# An antibody Fv against a Nitrospira DUF2513 protein

The starting design is an antibody Fv modelled against a DUF2513 domain-containing protein from Nitrospira.

Target: MTMSIAIDRAHIQRVLTALRERGTRCPLESIEGLCSDLTTDQIFLAVDYLTRKGQVCLTLDTDRNYWVQA

Starting design: VH: QVQLQQSGPRLVRPSQTLSLTCAISGDSESDIHNDWSWIRQSPSRGLEWLGRTFGFFFVSNDYAVSVKSRITVNPDTSRNQFTLQLNSVTPEDTALYYCARLELNYNDQFIRHTYWGQGTLVTVSS VL: QSALTQPASVSGSPGQSITISCTGTSSSVDDYDDFSWYQQHPDKAPKVLLYEDSERPSGVSSRFSGSKSGNTASLTISGLQAEDQADYHCSSDHFDDAVVFGGGTKLTVL

Every structure here is computed, and every verdict on binding is a prediction drawn from a modelled interface, not a measurement. Binder residues carry H: or L: for the heavy or light chain, and unprefixed residues belong to the target. Numbering runs sequentially along each chain.

CDR-H2 lays H:Phe56, H:Phe57 and H:Phe58 against a largely hydrophobic surface, with backbone hydrogen bonds to the target's Asp48. H:Asp35, H:Arg52 and H:Phe54 gather around the target's Arg52, while L:Asp33, L:Asp34 and L:Asp93 form salt bridges with its Lys53.

## The edges at Thr51 and Arg9

In CDR-H1, H:His33 rests against Thr51. What is the call on swapping H:His33 to Asn: keep, cut or indifferent?

Keep: predicted binding improves greatly, and this mutant becomes the running best. The asparagine makes no lasting target contact, so no new interaction explains the gain. Perhaps the smaller side chain relieves crowding or suits the loop better.

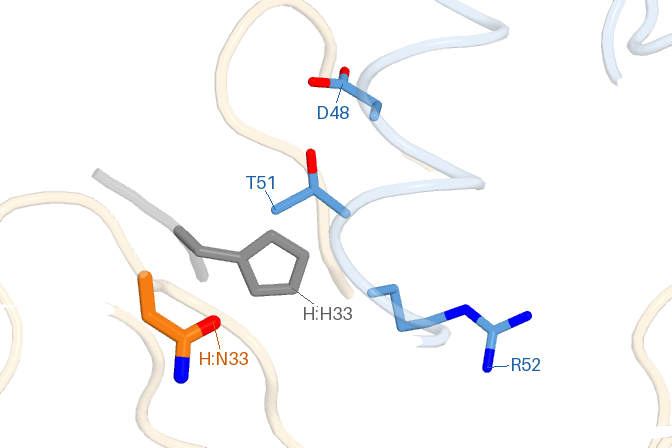
H:His33 to Asn near Asp48, Thr51 and Arg52, with the old side chain gray, the new one orange and target residues blue. In every panel, a dashed line is a polar contact in that particular model; the text counts only contacts that most of the models share.

In CDR-L3, L:Asp96 only grazes Arg9. How does changing L:Asp96 to Asn affect recognition of the target?

Predicted recognition suffers badly, and the swap is dropped. The asparagine has no stable partner on the target, while H:Phe110 gains contact with Gly54. The lost negative charge may have attracted this basic patch even without a salt bridge.

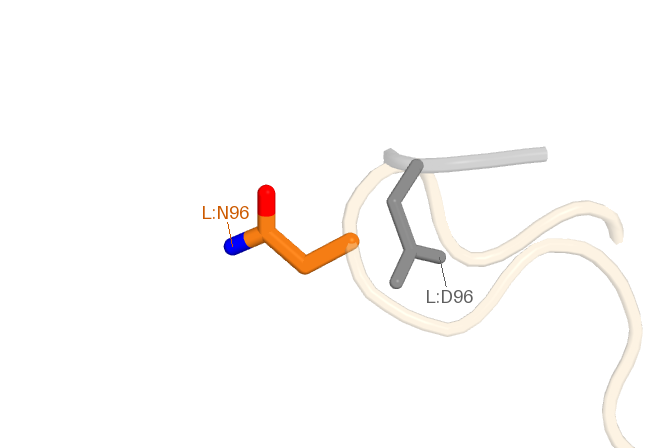
L:Asp96 to Asn, with no target residue close enough to draw.

## The hydrophobic pocket and its basic neighbours

H:Phe57 sits in a pocket formed by Leu28, Phe44, Val47, Asp48 and Leu58. H:Phe110 touches Cys57, and L:Tyr32 has no regular contact. Does combining H:Phe57 to Leu, H:Phe110 to Pro and L:Tyr32 to Asp make a weaker or stronger partner?

Much weaker, by prediction, so the running best stands. No reliable pose emerges. Poorer pocket filling or a proline distorting CDR-H3 could contribute, but the swaps cannot be separated.

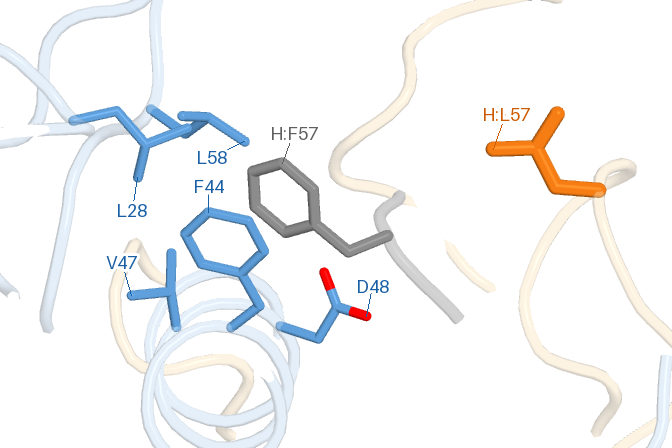
H:Phe57 to Leu, laid onto the earlier pose among Leu28, Phe44, Val47, Asp48 and Leu58.

H:Arg52 lies against the target's Arg52 despite their like charges, H:Phe57 fills the pocket, and L:Glu52 brushes Lys53 and Gln55. Should a mutant with H:Arg52 to Pro, H:Phe57 to Asn and L:Glu52 to Tyr bind worse than the running best?

Yes, it is predicted to bind far worse and is discarded. Its placement is uncertain. Proline may disturb CDR-H2, and a polar asparagine is plausibly a poor match for hydrophobic pocket walls.

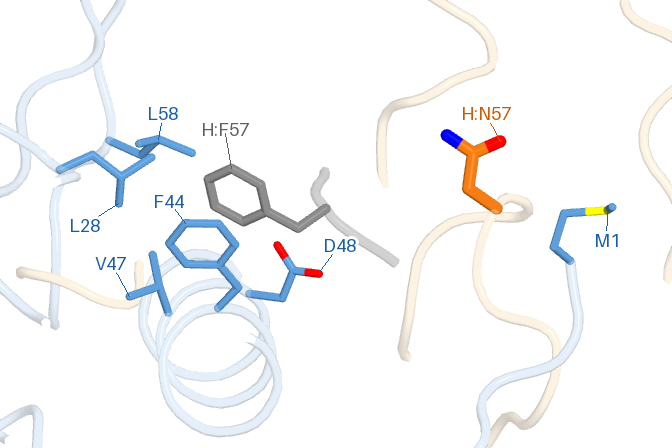
H:Phe57 to Asn, laid onto the earlier pose near Leu28, Phe44, Val47, Asp48 and Leu58.

H:Asp35 now only just reaches the target's Arg52, H:Phe54 leans on that arginine and Tyr49, and L:Phe95 meets Arg9. With H:Asp35 to Glu, H:Phe54 to Tyr and L:Phe95 to Leu, does the binder hold on as well as before?

Yes, and the modelled hold is better, so all three swaps join the running best. The pose shifts. H:Glu35 forms a salt bridge with the target's Arg52, H:Tyr54 lies against that arginine and Asp48, and L:Leu95 nestles among Ile7, Arg9, Ile12 and Tyr49. Salt bridges also appear from L:Asp33 to Arg9 and from L:Glu52 to Lys53, while H:Phe110 leaves Cys57. Glutamate's longer reach and leucine's fit among nonpolar neighbours may both help, but no single swap can take the credit.

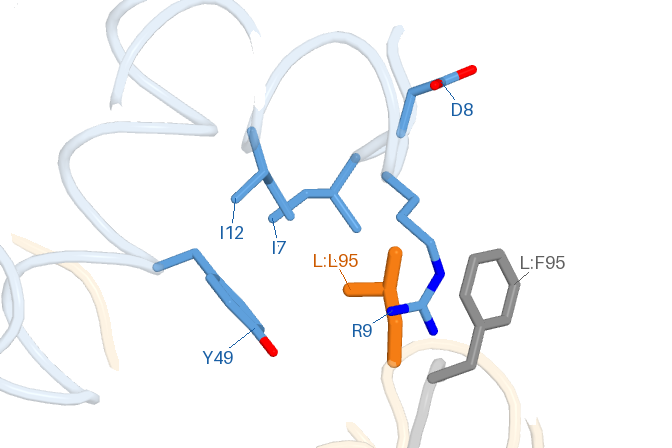
L:Phe95 to Leu beside Ile7, Asp8, Arg9, Ile12 and Tyr49.

H:Phe57 still occupies its pocket beside Phe44. Is H:Phe57 to Leu, on its own, one to keep, one to cut or a matter of indifference?

Cut: computed binding worsens sharply. Leucine retains the same neighbours and the backbone hydrogen bond to Asp48, and even reaches Tyr66. Elsewhere, H:Phe110 regains Cys57 and L:Glu52 loses its bridge to Lys53. Leucine probably touches the pocket walls without filling the space as the flat phenyl ring does.

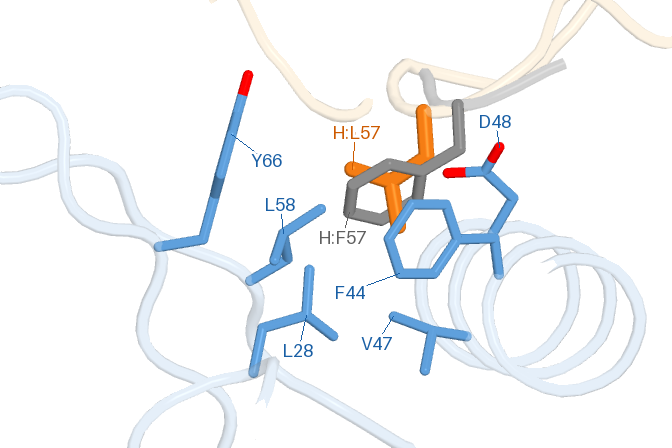
H:Phe57 to Leu among Leu28, Phe44, Val47, Asp48, Leu58 and Tyr66.

## Around the target's Arg52 and Asp48

H:Arg52 presses on the target's Arg52, placing positive charges close together. What does H:Arg52 to Leu do to recognition?

Recognition is predicted to suffer greatly, so arginine stays. Leucine scarcely reaches the target arginine. H:Phe58 picks up Met3, but L:Leu95 loses Ile12, and the bridges from L:Asp33 to Arg9 and L:Glu52 to Lys53 disappear. The binder's arginine may support the wider arrangement, with nearby acidic residues offsetting the repulsion.

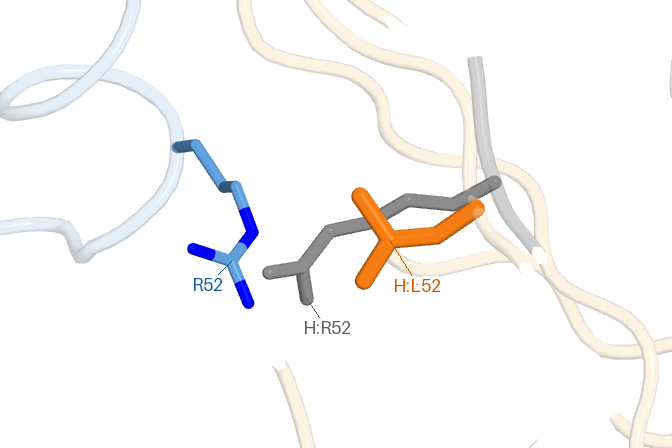
H:Arg52 to Leu beside the target's Arg52.

The ring of H:Tyr54 lies against the target's Asp48 and Arg52. Is the H:Tyr54 to Gly mutant a weaker or stronger partner?

Far weaker, the prediction suggests, and it is set aside. Glycine makes no persistent contact, and L:Glu52 loses its bridge to Lys53. L:Tyr32 gains packing with Ile12 and hydrogen bonds to Gln13, evidently without compensating. Removing the ring likely leaves a gap and loosens CDR-H2.

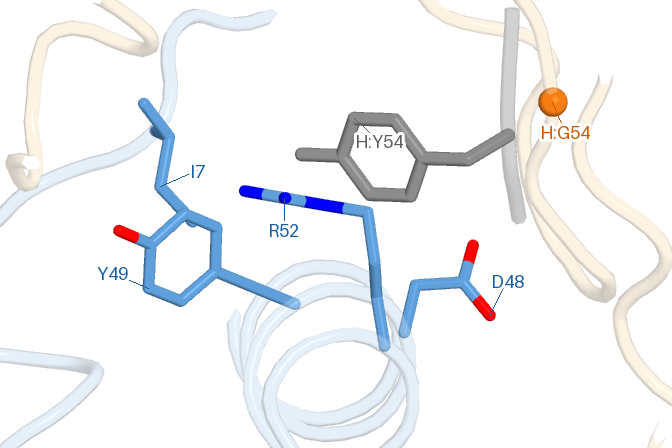
H:Tyr54 to Gly near the target's Ile7, Asp48, Tyr49 and Arg52.

In CDR-H3, H:Arg112 donates a hydrogen bond to the backbone of the target's Arg52. Should H:Arg112 to Tyr bind worse than the running best?

Yes, expected binding is much worse, and arginine is retained. Tyrosine hydrogen-bonds to the target backbone at Arg52, Lys53 and Gly54 and packs against the first two, while H:Phe58 gains Ile5. However, H:Tyr54 loses Asp48, H:Tyr106 loses Cys57, and the L:Glu52 bridge to Lys53 breaks. Accommodating the rigid ring may cost more elsewhere than it earns locally.

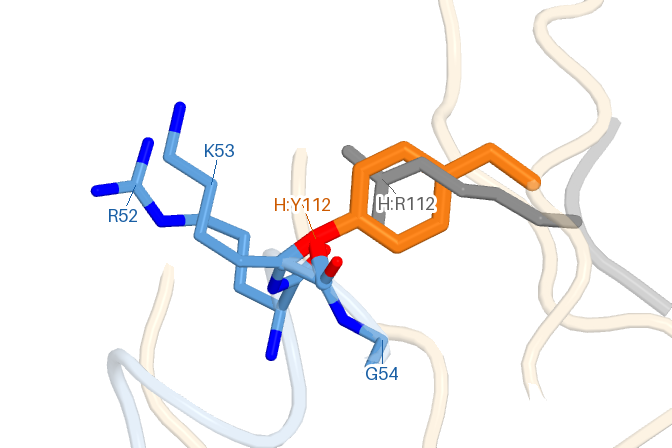
H:Arg112 to Tyr near the target's Arg52, Lys53 and Gly54, with the old binder laid onto the new pose.

H:Tyr54 flanks Asp48, H:Phe57 sits in the pocket, and H:Phe58 covers Asp41, Phe44 and Leu45. After H:Tyr54 to Glu, H:Phe57 to Glu and H:Phe58 to His, does the binder hold on as well?

No, its predicted hold is far poorer, and the swaps are rejected. There is no trustworthy pose to inspect. Carboxylates near Asp48 would probably be repelled, and burying one among hydrophobic residues is generally costly.

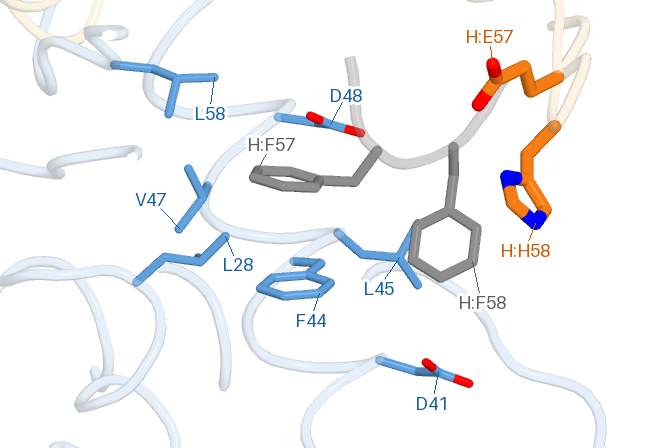
H:Phe57 to Glu and H:Phe58 to His, laid onto the earlier pose near Leu28, Asp41, Phe44, Leu45 and Asp48.

H:Arg52 contacts the target's Arg52 with a long, flexible side chain. What is the call on H:Arg52 to Trp: keep, cut or indifferent?

Cut: modelled binding falls steeply. Tryptophan still lies against the target arginine, but H:Arg112 loses its hydrogen bond there, and the bridges from L:Asp33 to Arg9 and L:Asp34 to Lys53 vanish. Since leucine also fares badly, hydrophobic bulk seems unable to replace arginine's shape and polarity.

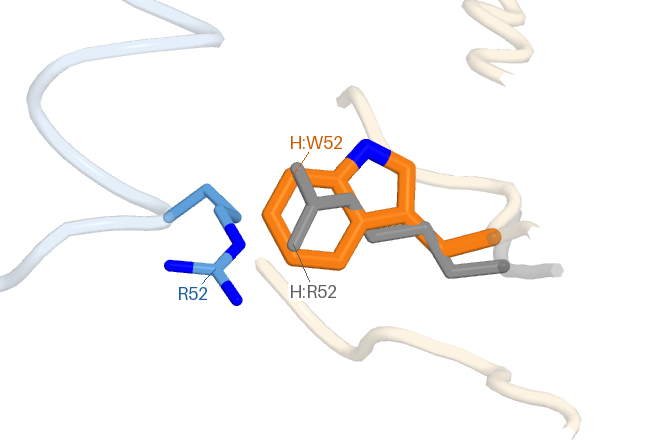
H:Arg52 to Trp beside the target's Arg52.

## The CDR-H2 tip and the target's strands

H:Phe57 meets the nonpolar side chains of Leu28, Phe44, Val47 and Leu58. How does H:Phe57 to Ser affect recognition?

Computed recognition deteriorates severely, and phenylalanine stays. The mutant cannot be placed with confidence. A small, polar serine would presumably leave the pocket mostly empty, and here no other swap shares the blame.

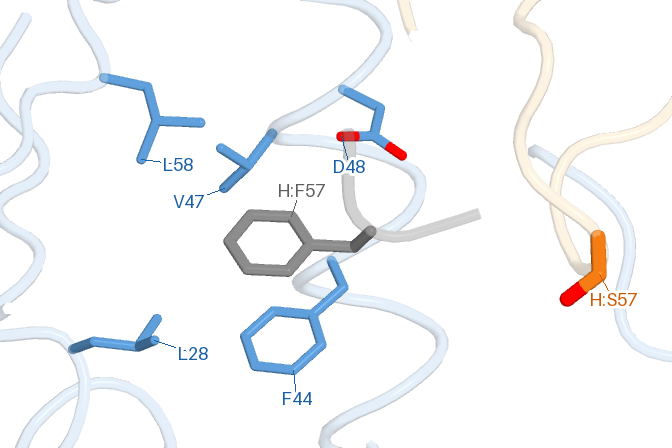
H:Phe57 to Ser, laid onto the earlier pose among Leu28, Phe44, Val47, Asp48 and Leu58.

H:Glu35 pairs with the target's Arg52, while H:Phe57 and H:Phe58 both touch Phe44. Do H:Glu35 to Tyr, H:Phe57 to Trp and H:Phe58 to Lys together give a weaker or stronger partner?

A much weaker one is predicted, so none is carried forward. The pose is unresolved. Tyrosine cannot form the salt bridge, tryptophan may overfill the pocket, and lysine brings charge to a partly hydrophobic surface. Any of these could matter.

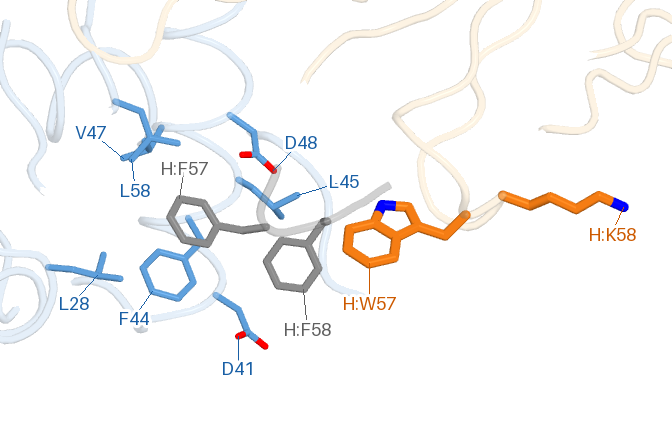
H:Phe57 to Trp and H:Phe58 to Lys, laid onto the earlier pose near Asp41, Phe44, Leu45, Val47 and Leu58.

H:Phe57 and H:Phe58 lie against the helix bearing Phe44, and H:Tyr106 touches Cys57 on a strand. Should H:Phe57 to Tyr, H:Phe58 to Leu and H:Tyr106 to Asn together bind worse than the running best?

Yes, far worse by prediction, leaving the running best unchanged. No dependable pose is found. The pocket may not welcome a hydroxyl, but with rings also lost at the other positions, tyrosine cannot be judged alone.

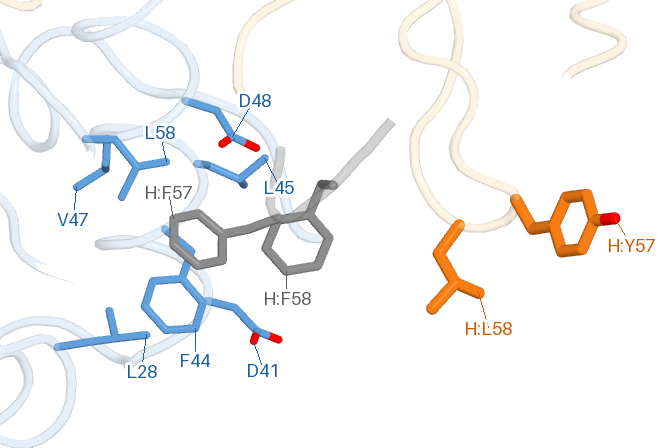
H:Phe57 to Tyr and H:Phe58 to Leu, laid onto the earlier pose near Leu28, Asp41, Phe44, Leu45 and Leu58.

Beyond the H:Phe57 pocket, H:Asn107 rests on Thr59 and L:Asp30 skims Arg9. With H:Phe57 to Leu, H:Asn107 to Gly and L:Asp30 to Gly, is the hold as good as before?

No, it is predicted to be much weaker, and the mutant is dropped. Leucine keeps the pocket contacts and adds Tyr66, while neither glycine consistently meets the target. The leucine swap is damaging alone, so the glycines' contribution is unclear.

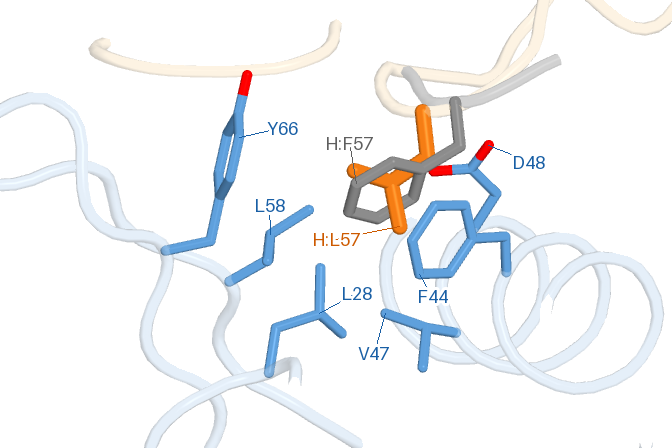
H:Phe57 to Leu surrounded by Leu28, Phe44, Val47, Asp48, Leu58 and Tyr66.

H:Tyr54 borders the target's Asp48 and Arg52. Keep, cut or indifferent for H:Tyr54 to Trp?

Cut: predicted binding worsens, though less drastically than with glycine. Tryptophan keeps those neighbours and adds Ile7 and Tyr49. L:Asp30 replaces L:Asp33 in bridging to Arg9 and L:Tyr32 gains Ile12, but H:Phe57 loses Val47 and H:Tyr106 loses Cys57. The larger ring may nudge the heavy chain out of its best fit.

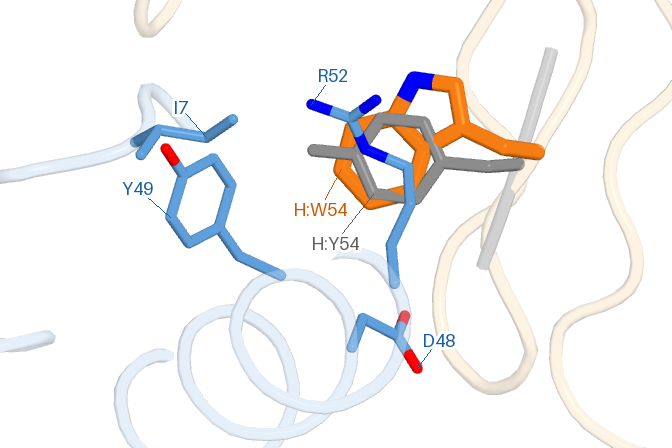
H:Tyr54 to Trp near the target's Ile7, Asp48, Tyr49 and Arg52.

H:Phe56 covers Leu58 and Tyr66, H:Phe57 fills the pocket, and H:Asn107 touches Thr59. What happens to recognition with H:Phe56 to Ile, H:Phe57 to Leu and H:Asn107 to Gly?

Modelled recognition suffers heavily, and the swaps are not kept. The backbone hydrogen bonds to Asp48 survive, and leucine again adds Tyr66. Isoleucine keeps Tyr66 but loses Leu58, and glycine loses Thr59. Thinner packing along the strand may hurt, although the leucine swap could explain the result alone.

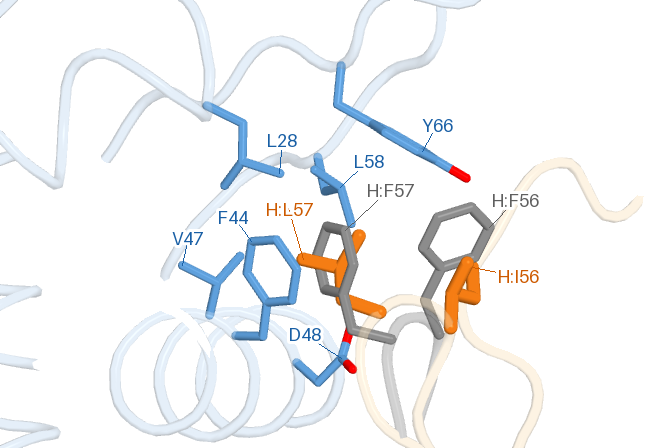
H:Phe57 to Leu and H:Phe56 to Ile near Leu28, Phe44, Val47, Asp48, Leu58 and Tyr66.

## The whole interface

The best design overall carries H:His33 to Asn, H:Asp35 to Glu, H:Phe54 to Tyr and L:Phe95 to Leu. It is predicted to bind far better than the start, with a confidently modelled interface.

Final design: VH: QVQLQQSGPRLVRPSQTLSLTCAISGDSESDINNEWSWIRQSPSRGLEWLGRTYGFFFVSNDYAVSVKSRITVNPDTSRNQFTLQLNSVTPEDTALYYCARLELNYNDQFIRHTYWGQGTLVTVSS VL: QSALTQPASVSGSPGQSITISCTGTSSSVDDYDDFSWYQQHPDKAPKVLLYEDSERPSGVSSRFSGSKSGNTASLTISGLQAEDQADYHCSSDHLDDAVVFGGGTKLTVL

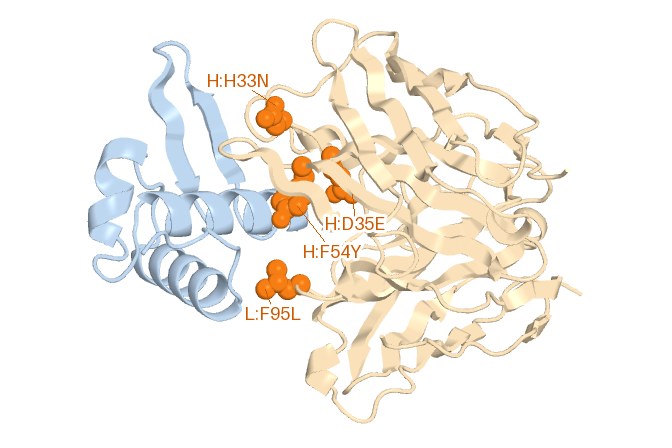
The final complex, with the target pale blue, the binder pale orange and side chains that differ from the start as orange spheres.

The predictions favor a phenylalanine-rich CDR-H2 tip that forms backbone hydrogen bonds to Asp48. The evidence is clearest for H:Phe57, where leucine or serine alone is very costly. H:Phe56 and H:Phe58 pack alongside, but their own preferences are not isolated.

Around the target's Arg52, they favor H:Glu35 for a salt bridge, arginines at H:52 and H:112, and tyrosine over glycine or tryptophan at H:54. Asparagine is preferred to histidine at H:33. The favored light chain presents acidic side chains toward Arg9 and Lys53, retains L:Asp96, and sets L:Leu95 against Ile7 and Ile12, although that leucine and H:Glu35 are supported only as part of a combined change.

The predictions argue against small or polar residues in the pocket, hydrophobic replacements for H:Arg52, and bulky rings that gain local contacts while disturbing the packing and salt bridges elsewhere.